# Designing a Small Binder Against a Bacterial Queuosine-Pathway Enzyme

The surface this binder covers is a patch of helices and loops, studded with lysines and tyrosines and broken up by a few greasy side chains. It belongs to 7-cyano-7-deazaguanine synthase from Campylobacterales, an enzyme on the route to the modified nucleoside queuosine. The binder is a minibinder of 86 residues that lays a small sheet and its loops across the patch. Structures and binding changes alike were computed by a model; nothing here was measured in a lab.

Target sequence: MDNDFKVKTALLLSGGIESTILAYEYKPDIAITIDYGQASANSEIKASKYICNKLNINHIILDVNILKYFNKKIEEWIPYRNQYLLTLATMILAEYEISELLIGTISTDKIHPDGSIEFIESFNNLLQIEKPRIKVIAPLIMLTSDELLEKTNIPLNLLSIAHSCTESNFPCNKCKSCQKYYNFFYKYKKNLGYTNGK

Starting binder sequence: MLSDEEKEKLLKKVAREFMKKVEGKELTSEELREIFLKMLKEEFGTDNVEVSIESLNGGHLVKGWVGDVPVAVYYDEDFNVELLTD

The two are predicted to dock like this:
Amino acid sequence: MDNDFKVKTALLLSGGIESTILAYEYKPDIAITIDYGQASANSEIKASKYICNKLNINHIILDVNILKYFNKKIEEWIPYRNQYLLTLATMILAEYEISELLIGTISTDKIHPDGSIEFIESFNNLLQIEKPRIKVIAPLIMLTSDELLEKTNIPLNLLSIAHSCTESNFPCNKCKSCQKYYNFFYKYKKNLGYTNGK
Amino acid sequence: MLSDEEKEKLLKKVAREFMKKVEGKELTSEELREIFLKMLKEEFGTDNVEVSIESLNGGHLVKGWVGDVPVAVYYDEDFNVELLTD
């Protein structure tokens, strides 16, 4: 049953391309950034803080370094990561009257099972069992990176701050995420030049 | 502390002086990074600086931080400079 409360949205903000675009385009009421021990944690937090300050978004930062408990170094894929992050985010958000939690999943993220539509639907089914106060929404899930590039109006001053490197707090310029970022940035900047028609 | 305007002015100064210092020289990305890093340290008066430069299609994107101040500067192939954090 609806009430007089204003519908509120939150964003899982990593400071990467997609989550930064969502912050700009959707202007969520709350953004959550999670330090779970990833190598890029400090730069994700710095980028996310800058984005939230620029856009006047209430920002929650969680420090929950789980990776220190692993016996082996984590490579590029961390098992159950999205389940973990979404559970943490929704648990914290339960007191904030948030109806929707936005995530930056795009169509090409299905290389990982937890980037699929089926995963999001299954996670929402779990949430519905307890309190259907929060629904996870992936607004970009049907879009490729190129399609997102064509649709977004993100200003360069925000896109340039995004941090995508997964290997360090500083763009290593060698990992897949750095490559994805630079390809997106250069294509987007080129399209802006064409849009200006001059 | 420095205002946002003062930070922008310092970064614009570094961005323009960098172009003059490296224009016409064949330098590796690491050499360019070291020059930019040194100039930021000197102009802002701090060693708390991180910089990377990535080069693509004749352009250069400089990204980093001076403390909590973001650095994002683009140089096109025609030596035009753009401060992206404006």

On the target, the patch includes Lys46, Lys49, Lys54, Tyr181, Tyr182, Phe185, Tyr186 and Lys189 in helices, with Phe170, Pro171 and Asn173 in loops. In the starting model, the binder's Trp65 and Pro70 lay against the target's Ile161, its Lys63 hydrogen-bonded to the backbone of Ser160 and Ala162, and its Glu82 formed a salt bridge with Lys189. Each design below made one swap in the best design so far, called the working design.

## G67V

The interaction made by the G67V design was predicted to keep the strength of the working design, so the swap was not carried forward. Gly67 sits in the loop between the binder's second and third strands, where its backbone hydrogen-bonded to the target's Lys46. Val67 made the same backbone bond. The new side chain found no partner on the target, which probably explains why so little changed.

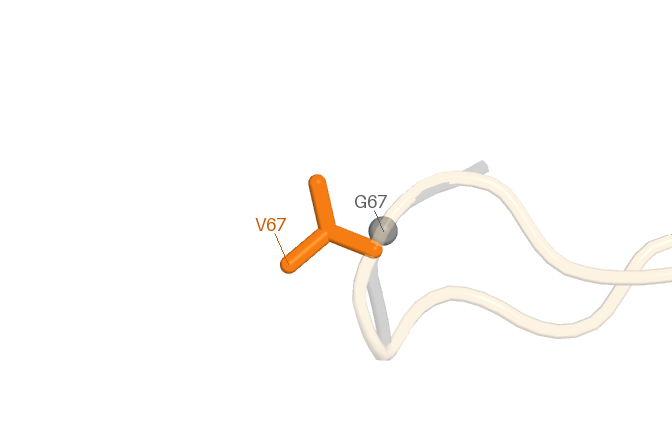
The G67V swap, with the binder's old side chain in gray and the new one in orange; no target residue, blue in these close-ups, is near enough to be drawn. Only one of the repeated predictions is pictured each time, with dashes for its possible hydrogen bonds; only those that persist from model to model count as bonds in the text.

## E82K

The E82K swap was predicted to hurt binding, and by a large margin, so Glu82 stayed. This residue is on the binder's fourth strand, where its negative charge paired with the target's Lys189. With lysine there, the model settled on no reliable placement, so the new contacts can't be read. The likely reason is charge: a positive side chain replaced a negative one opposite a lysine.

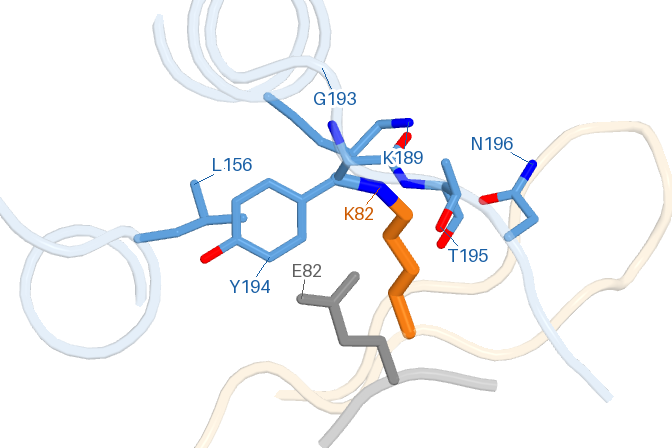
The E82K swap, drawn with target residues including Lys189, Leu156 and Tyr194.

## E54Q

Think of E54Q as a neutral swap for predicted binding; it was not carried forward. Glu54, on the binder's first strand, lay against the target's Asn173 and Tyr182, and its backbone hydrogen-bonded to Tyr186. Gln54 kept the touch on Tyr182, swapped Asn173 for Pro171 and lost the backbone bond. Nearby, the binder's Leu56 picked up a backbone bond to Tyr182 but moved off Tyr186. Glutamine is close to glutamate in size, and the gains and losses may simply have balanced.

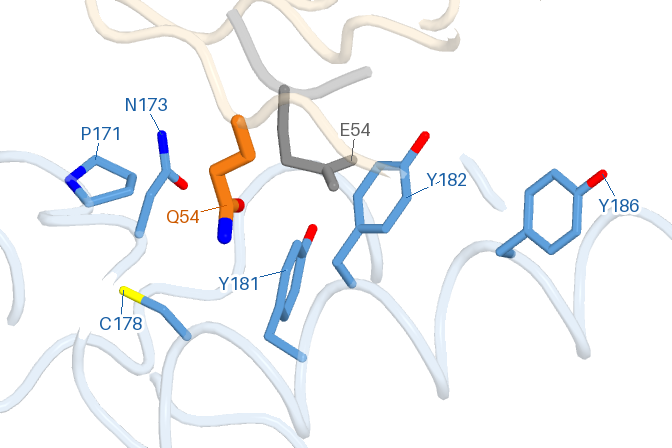
The E54Q swap, drawn with target residues including Pro171, Asn173, Tyr182 and Tyr186.

## N57E

The interaction made by the N57E design was predicted to gain strength over the working design, and Glu57 was carried forward. Position 57 is in the loop after the binder's first strand, and neither Asn57 nor Glu57 held a steady contact with the target. The changes came elsewhere: the binder's Glu8 formed a salt bridge with Lys54, and Glu54 shifted from Asn173 onto Pro171 and Tyr181, losing its backbone bond to Tyr186. These contacts don't clearly explain the gain. An added negative charge may simply suit a lysine-rich surface.

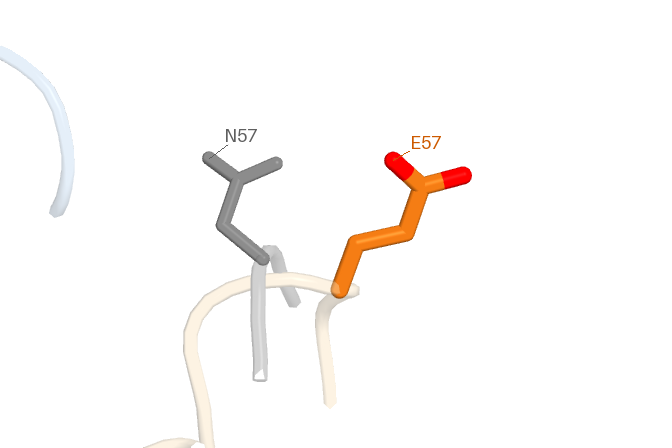
The N57E swap, with no target residue near enough to be drawn.

## D68S

The D68S swap was predicted to be neutral for binding, and Asp68 stayed. This residue is in the same loop as Gly67, and it formed a salt bridge with the target's Lys49. Ser68 has no charge to offer and only grazed Lys46 and Lys49. Since the prediction held level without it, this salt bridge probably adds little.

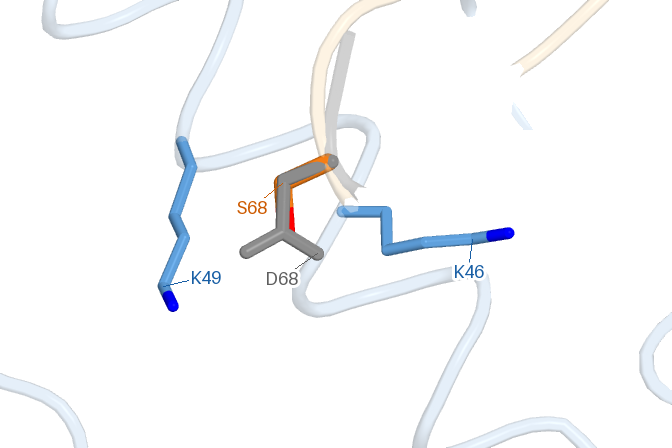
The D68S swap, drawn with the target's Lys46 and Lys49.

## S55N

Think of S55N as another neutral swap for predicted binding, one that left Ser55 in place. On the binder's first strand, Ser55 reached the target's Asn173 through a backbone hydrogen bond. Asn55 kept that bond and added side-chain contact with the same residue. The backbone appears to do most of the work here, which would explain why a larger polar side chain made no difference.

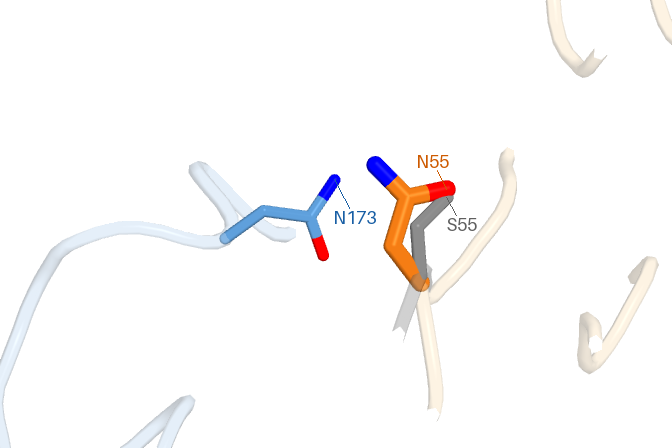
The S55N swap, drawn with the target's Asn173.

## L84Y

The interaction made by the L84Y design was predicted to lose strength against the working design, so Leu84 was kept. It sits in the loop near the binder's C-terminus, tucked against the target's Ser160 and Phe185. Tyr84 held on to Phe185 and reached Leu156 and Asn157, but it left Ser160. The binder's Ser52 also lost Pro171, and its Thr85 lost Ile161. The bulkier, more polar side chain may have disturbed its neighbors more than its new contacts repaid.

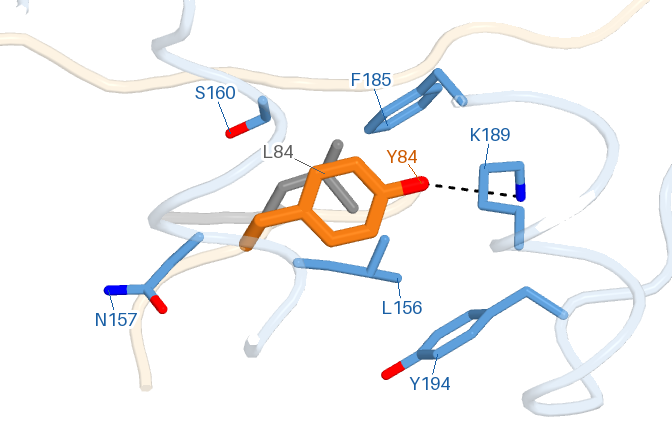
The L84Y swap, drawn with target residues including Leu156, Asn157, Ser160 and Phe185.

## D68E

The D68E swap was predicted to be neutral for binding, and Asp68 stayed again. Glu68 kept the salt bridge with the target's Lys49 and also lay along that lysine, while the salt bridge between the binder's Glu8 and Lys54 disappeared. The charge was the same and the side chain only slightly longer, so a level result is unsurprising.

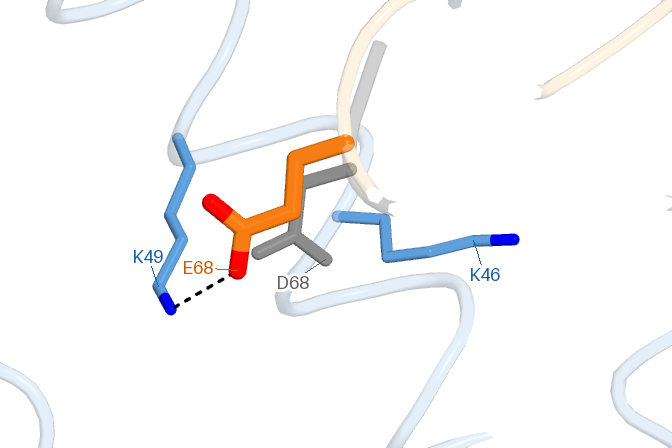
The D68E swap, drawn with the target's Lys46 and Lys49.

## L84I

Think of L84I as a predicted downgrade to binding; Leu84 was kept. Isoleucine is as greasy as leucine but differently shaped, and it touched the target's Leu156 and Asn157 instead of Ser160 and Phe185. The binder's Asp86 gained a hydrogen bond to Asn157, while Ser52 lost Pro171 and Thr85 lost Ile161. Losing the aromatic face of Phe185 is a plausible cause, which would make the shape of the side chain matter as well as its greasiness.

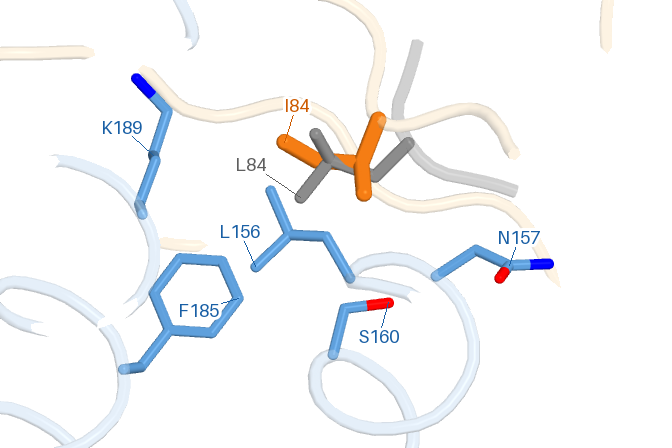
The L84I swap, drawn with target residues including Leu156, Asn157, Ser160 and Phe185.

## L56G

The interaction made by the L56G design was predicted to gain strength over the working design, and Gly56 was carried forward. Leu56, in the loop just before Glu57, had rested against the target's Tyr182; Gly56 only grazed it. In exchange, Glu57 gained a backbone hydrogen bond to Tyr182 and contact with Tyr186, and the binder's Tyr74 also reached Tyr186. Leu84 lost Ser160 and Thr85 lost Ile161. Glycine is small and flexible, which may have let the loop settle closer to the tyrosines.

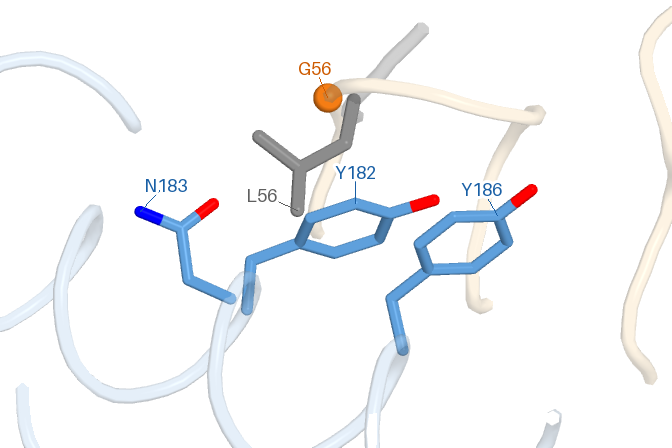
The L56G swap, drawn with the target's Tyr182, Asn183 and Tyr186.

## G56A

The G56A swap was predicted to hurt binding, so Gly56 stayed. Ala56 adds only a methyl group, yet it had no steady contact with the target. Farther off, the binder's Glu50 lost its salt bridge with Lys46, and Glu54 moved from Pro171 and Tyr181 to Asn173. Ser52 gained Phe170 and a hydrogen bond to Asn173, which did not make up the difference. As with leucine, a side chain at this position may limit how the loop can settle.

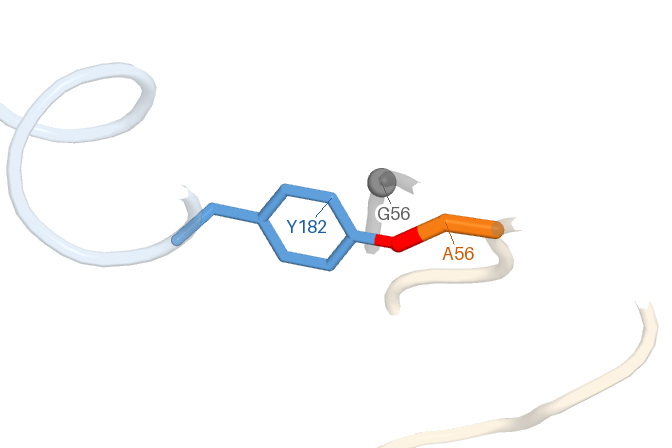
The G56A swap, drawn with the target's Tyr182.

## G59V

Think of G59V as a neutral swap for predicted binding, not carried forward. Gly59, in the same loop, hydrogen-bonded through its backbone to the target's Tyr182. Val59 gave that up and laid its side chain against Tyr182 and Tyr186. Gly56 picked up a backbone bond to Tyr182, while Glu57 lost its own contacts with both tyrosines. Greasy contact seems to have been traded for hydrogen bonding at roughly even value.

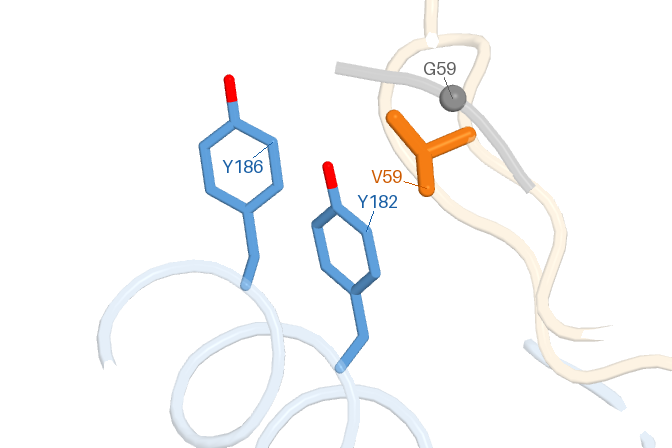
The G59V swap, drawn with the target's Tyr182 and Tyr186.

## D86Q

The interaction made by the D86Q design was predicted to keep the strength of the working design, and Asp86 stayed. At the binder's last position, Asp86 formed a salt bridge with the target's Lys54 and a hydrogen bond to Asn157. Gln86, which is uncharged, only brushed Pro155, Asn157 and Tyr194. Those polar contacts at the chain end probably contribute little.

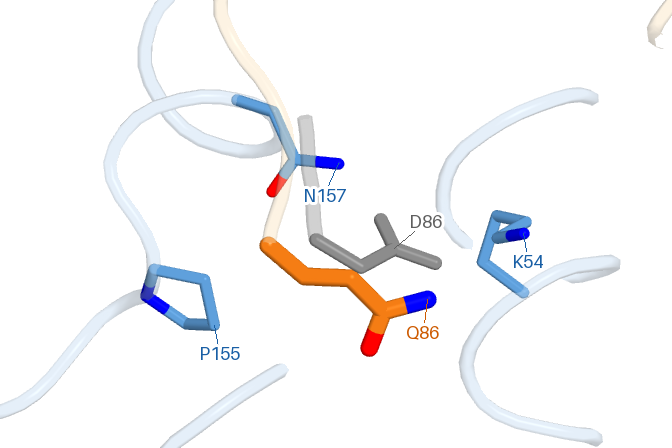
The D86Q swap, drawn with the target's Lys54, Pro155 and Asn157.

## E82P

The E82P swap was predicted to hurt binding, so Glu82 stayed once more. Pro82 had no steady contact with the target, so the salt bridge with Lys189 was gone, and the binder's Leu84 also let go of Asn157. Loss of the negative charge is the simplest explanation, though proline also fits poorly within a strand, and this swap can't separate the two.

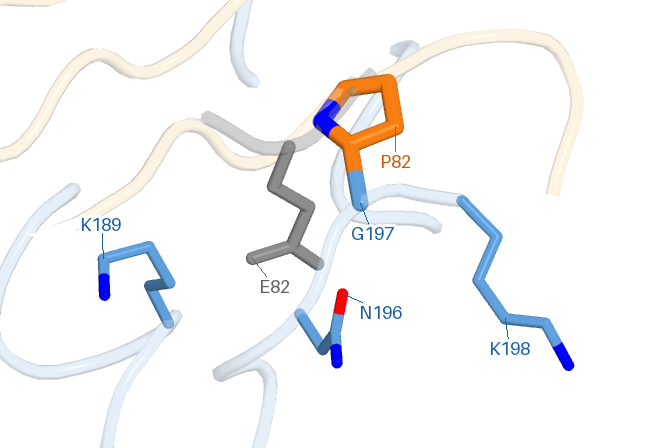
The E82P swap, drawn with target residues including Lys189 and Asn196.

## L84W

Think of L84W as a neutral swap for predicted binding; Leu84 was kept. In the working design of this stage, Leu84 touched the target's Asn157 and Phe185. Trp84 kept both and spread onto Leu156, Ser160 and Lys189, and the binder's Glu8 gained a hydrogen bond to Tyr50. All that extra contact brought no predicted gain, and the contacts don't show why.

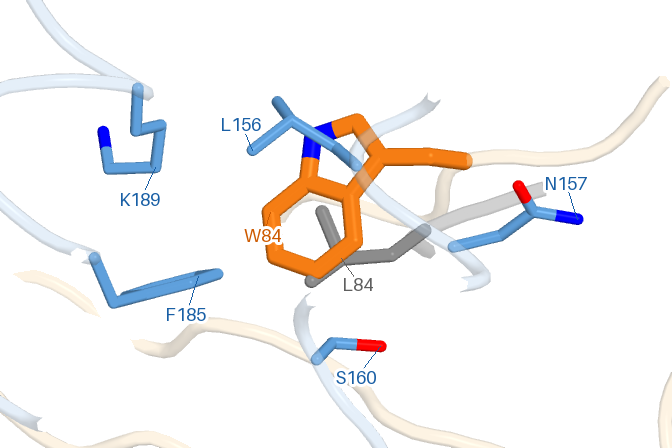
The L84W swap, drawn with target residues including Leu156, Ser160, Phe185 and Lys189.

## Y74F

The interaction made by the Y74F design was predicted to gain strength over the working design, and Phe74 was carried forward. On the binder's third strand, Tyr74 lay against the target's Tyr182, Phe185, Tyr186 and Lys189, with a hydrogen bond to Tyr182. Phe74 gave up the bond and kept all the packing. The ring seems to matter more than the hydroxyl, which may be costly to bury in such greasy surroundings.

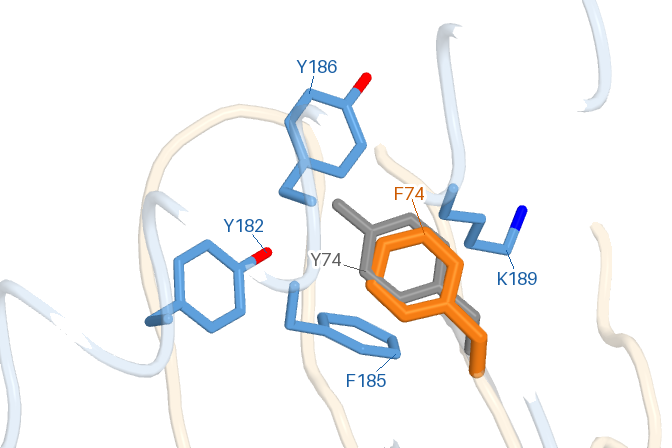
The Y74F swap, drawn with the target's Tyr182, Phe185, Tyr186 and Lys189.

## D68Y

The D68Y swap was predicted to be neutral for binding, so Asp68 stayed. Tyr68 replaced the salt bridge to the target's Lys49 with contact against both Lys46 and Lys49. A broad aromatic ring lying on the lysines may have made up for the lost charge.

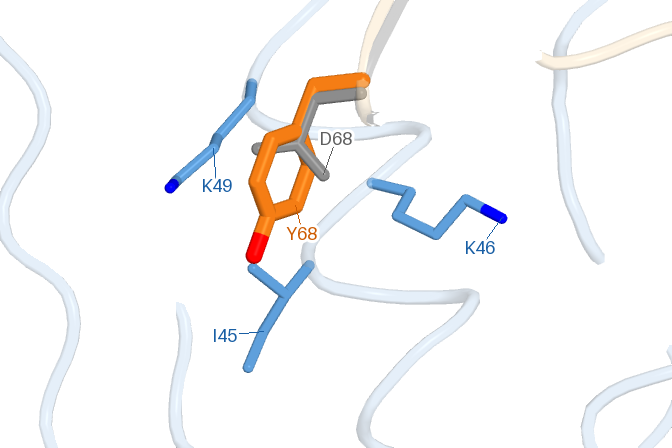
The D68Y swap, drawn with the target's Ile45, Lys46 and Lys49.

## The final design

The best design overall carried N57E, L56G and Y74F, and it was predicted to bind far better than the starting design.

Final binder sequence: MLSDEEKEKLLKKVAREFMKKVEGKELTSEELREIFLKMLKEEFGTDNVEVSIESGEGGHLVKGWVGDVPVAVFYDEDFNVELLTD

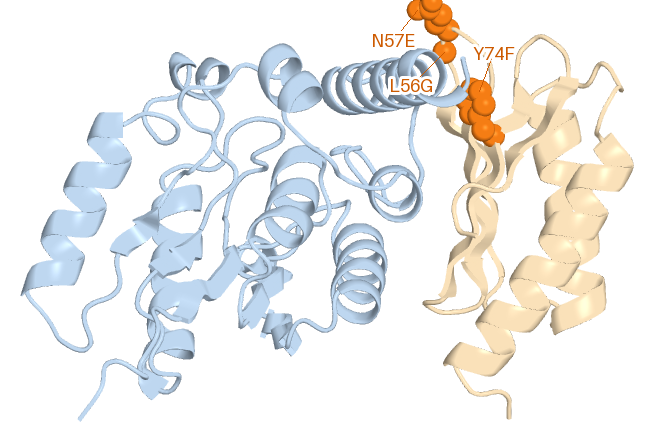
The whole final complex, with the target in pale blue, the binder in pale orange and the side chains that differ from the start as orange spheres.

## What this target wants from a binder

The predictions favor a negative side chain at binder position 82, facing the target's Lys189. Lysine there was far worse and proline was worse, so avoid a positive charge above all. At position 74 they favor a flat, greasy ring against Tyr182, Phe185, Tyr186 and Lys189, with phenylalanine ahead of tyrosine.

In the loop beside Tyr182 and Tyr186, position 56 favors glycine over both leucine and alanine. Glutamate beat asparagine at position 57, though the reason is unclear. At position 84, leucine is the safe choice: tyrosine and isoleucine were worse, while tryptophan, tried later alongside Gly56, merely matched it.

Other positions look forgiving. Position 68 accepted serine, glutamate and tyrosine, and single swaps at 54, 55, 59, 67 and 86 were also level. Lys63, Trp65 and Pro70 keep their contacts in the final model but were never varied, so their importance remains untested. More contact was not a reliable guide to a better prediction; matching charge, a well-placed ring and a loop free of side-chain bulk at position 56 served better.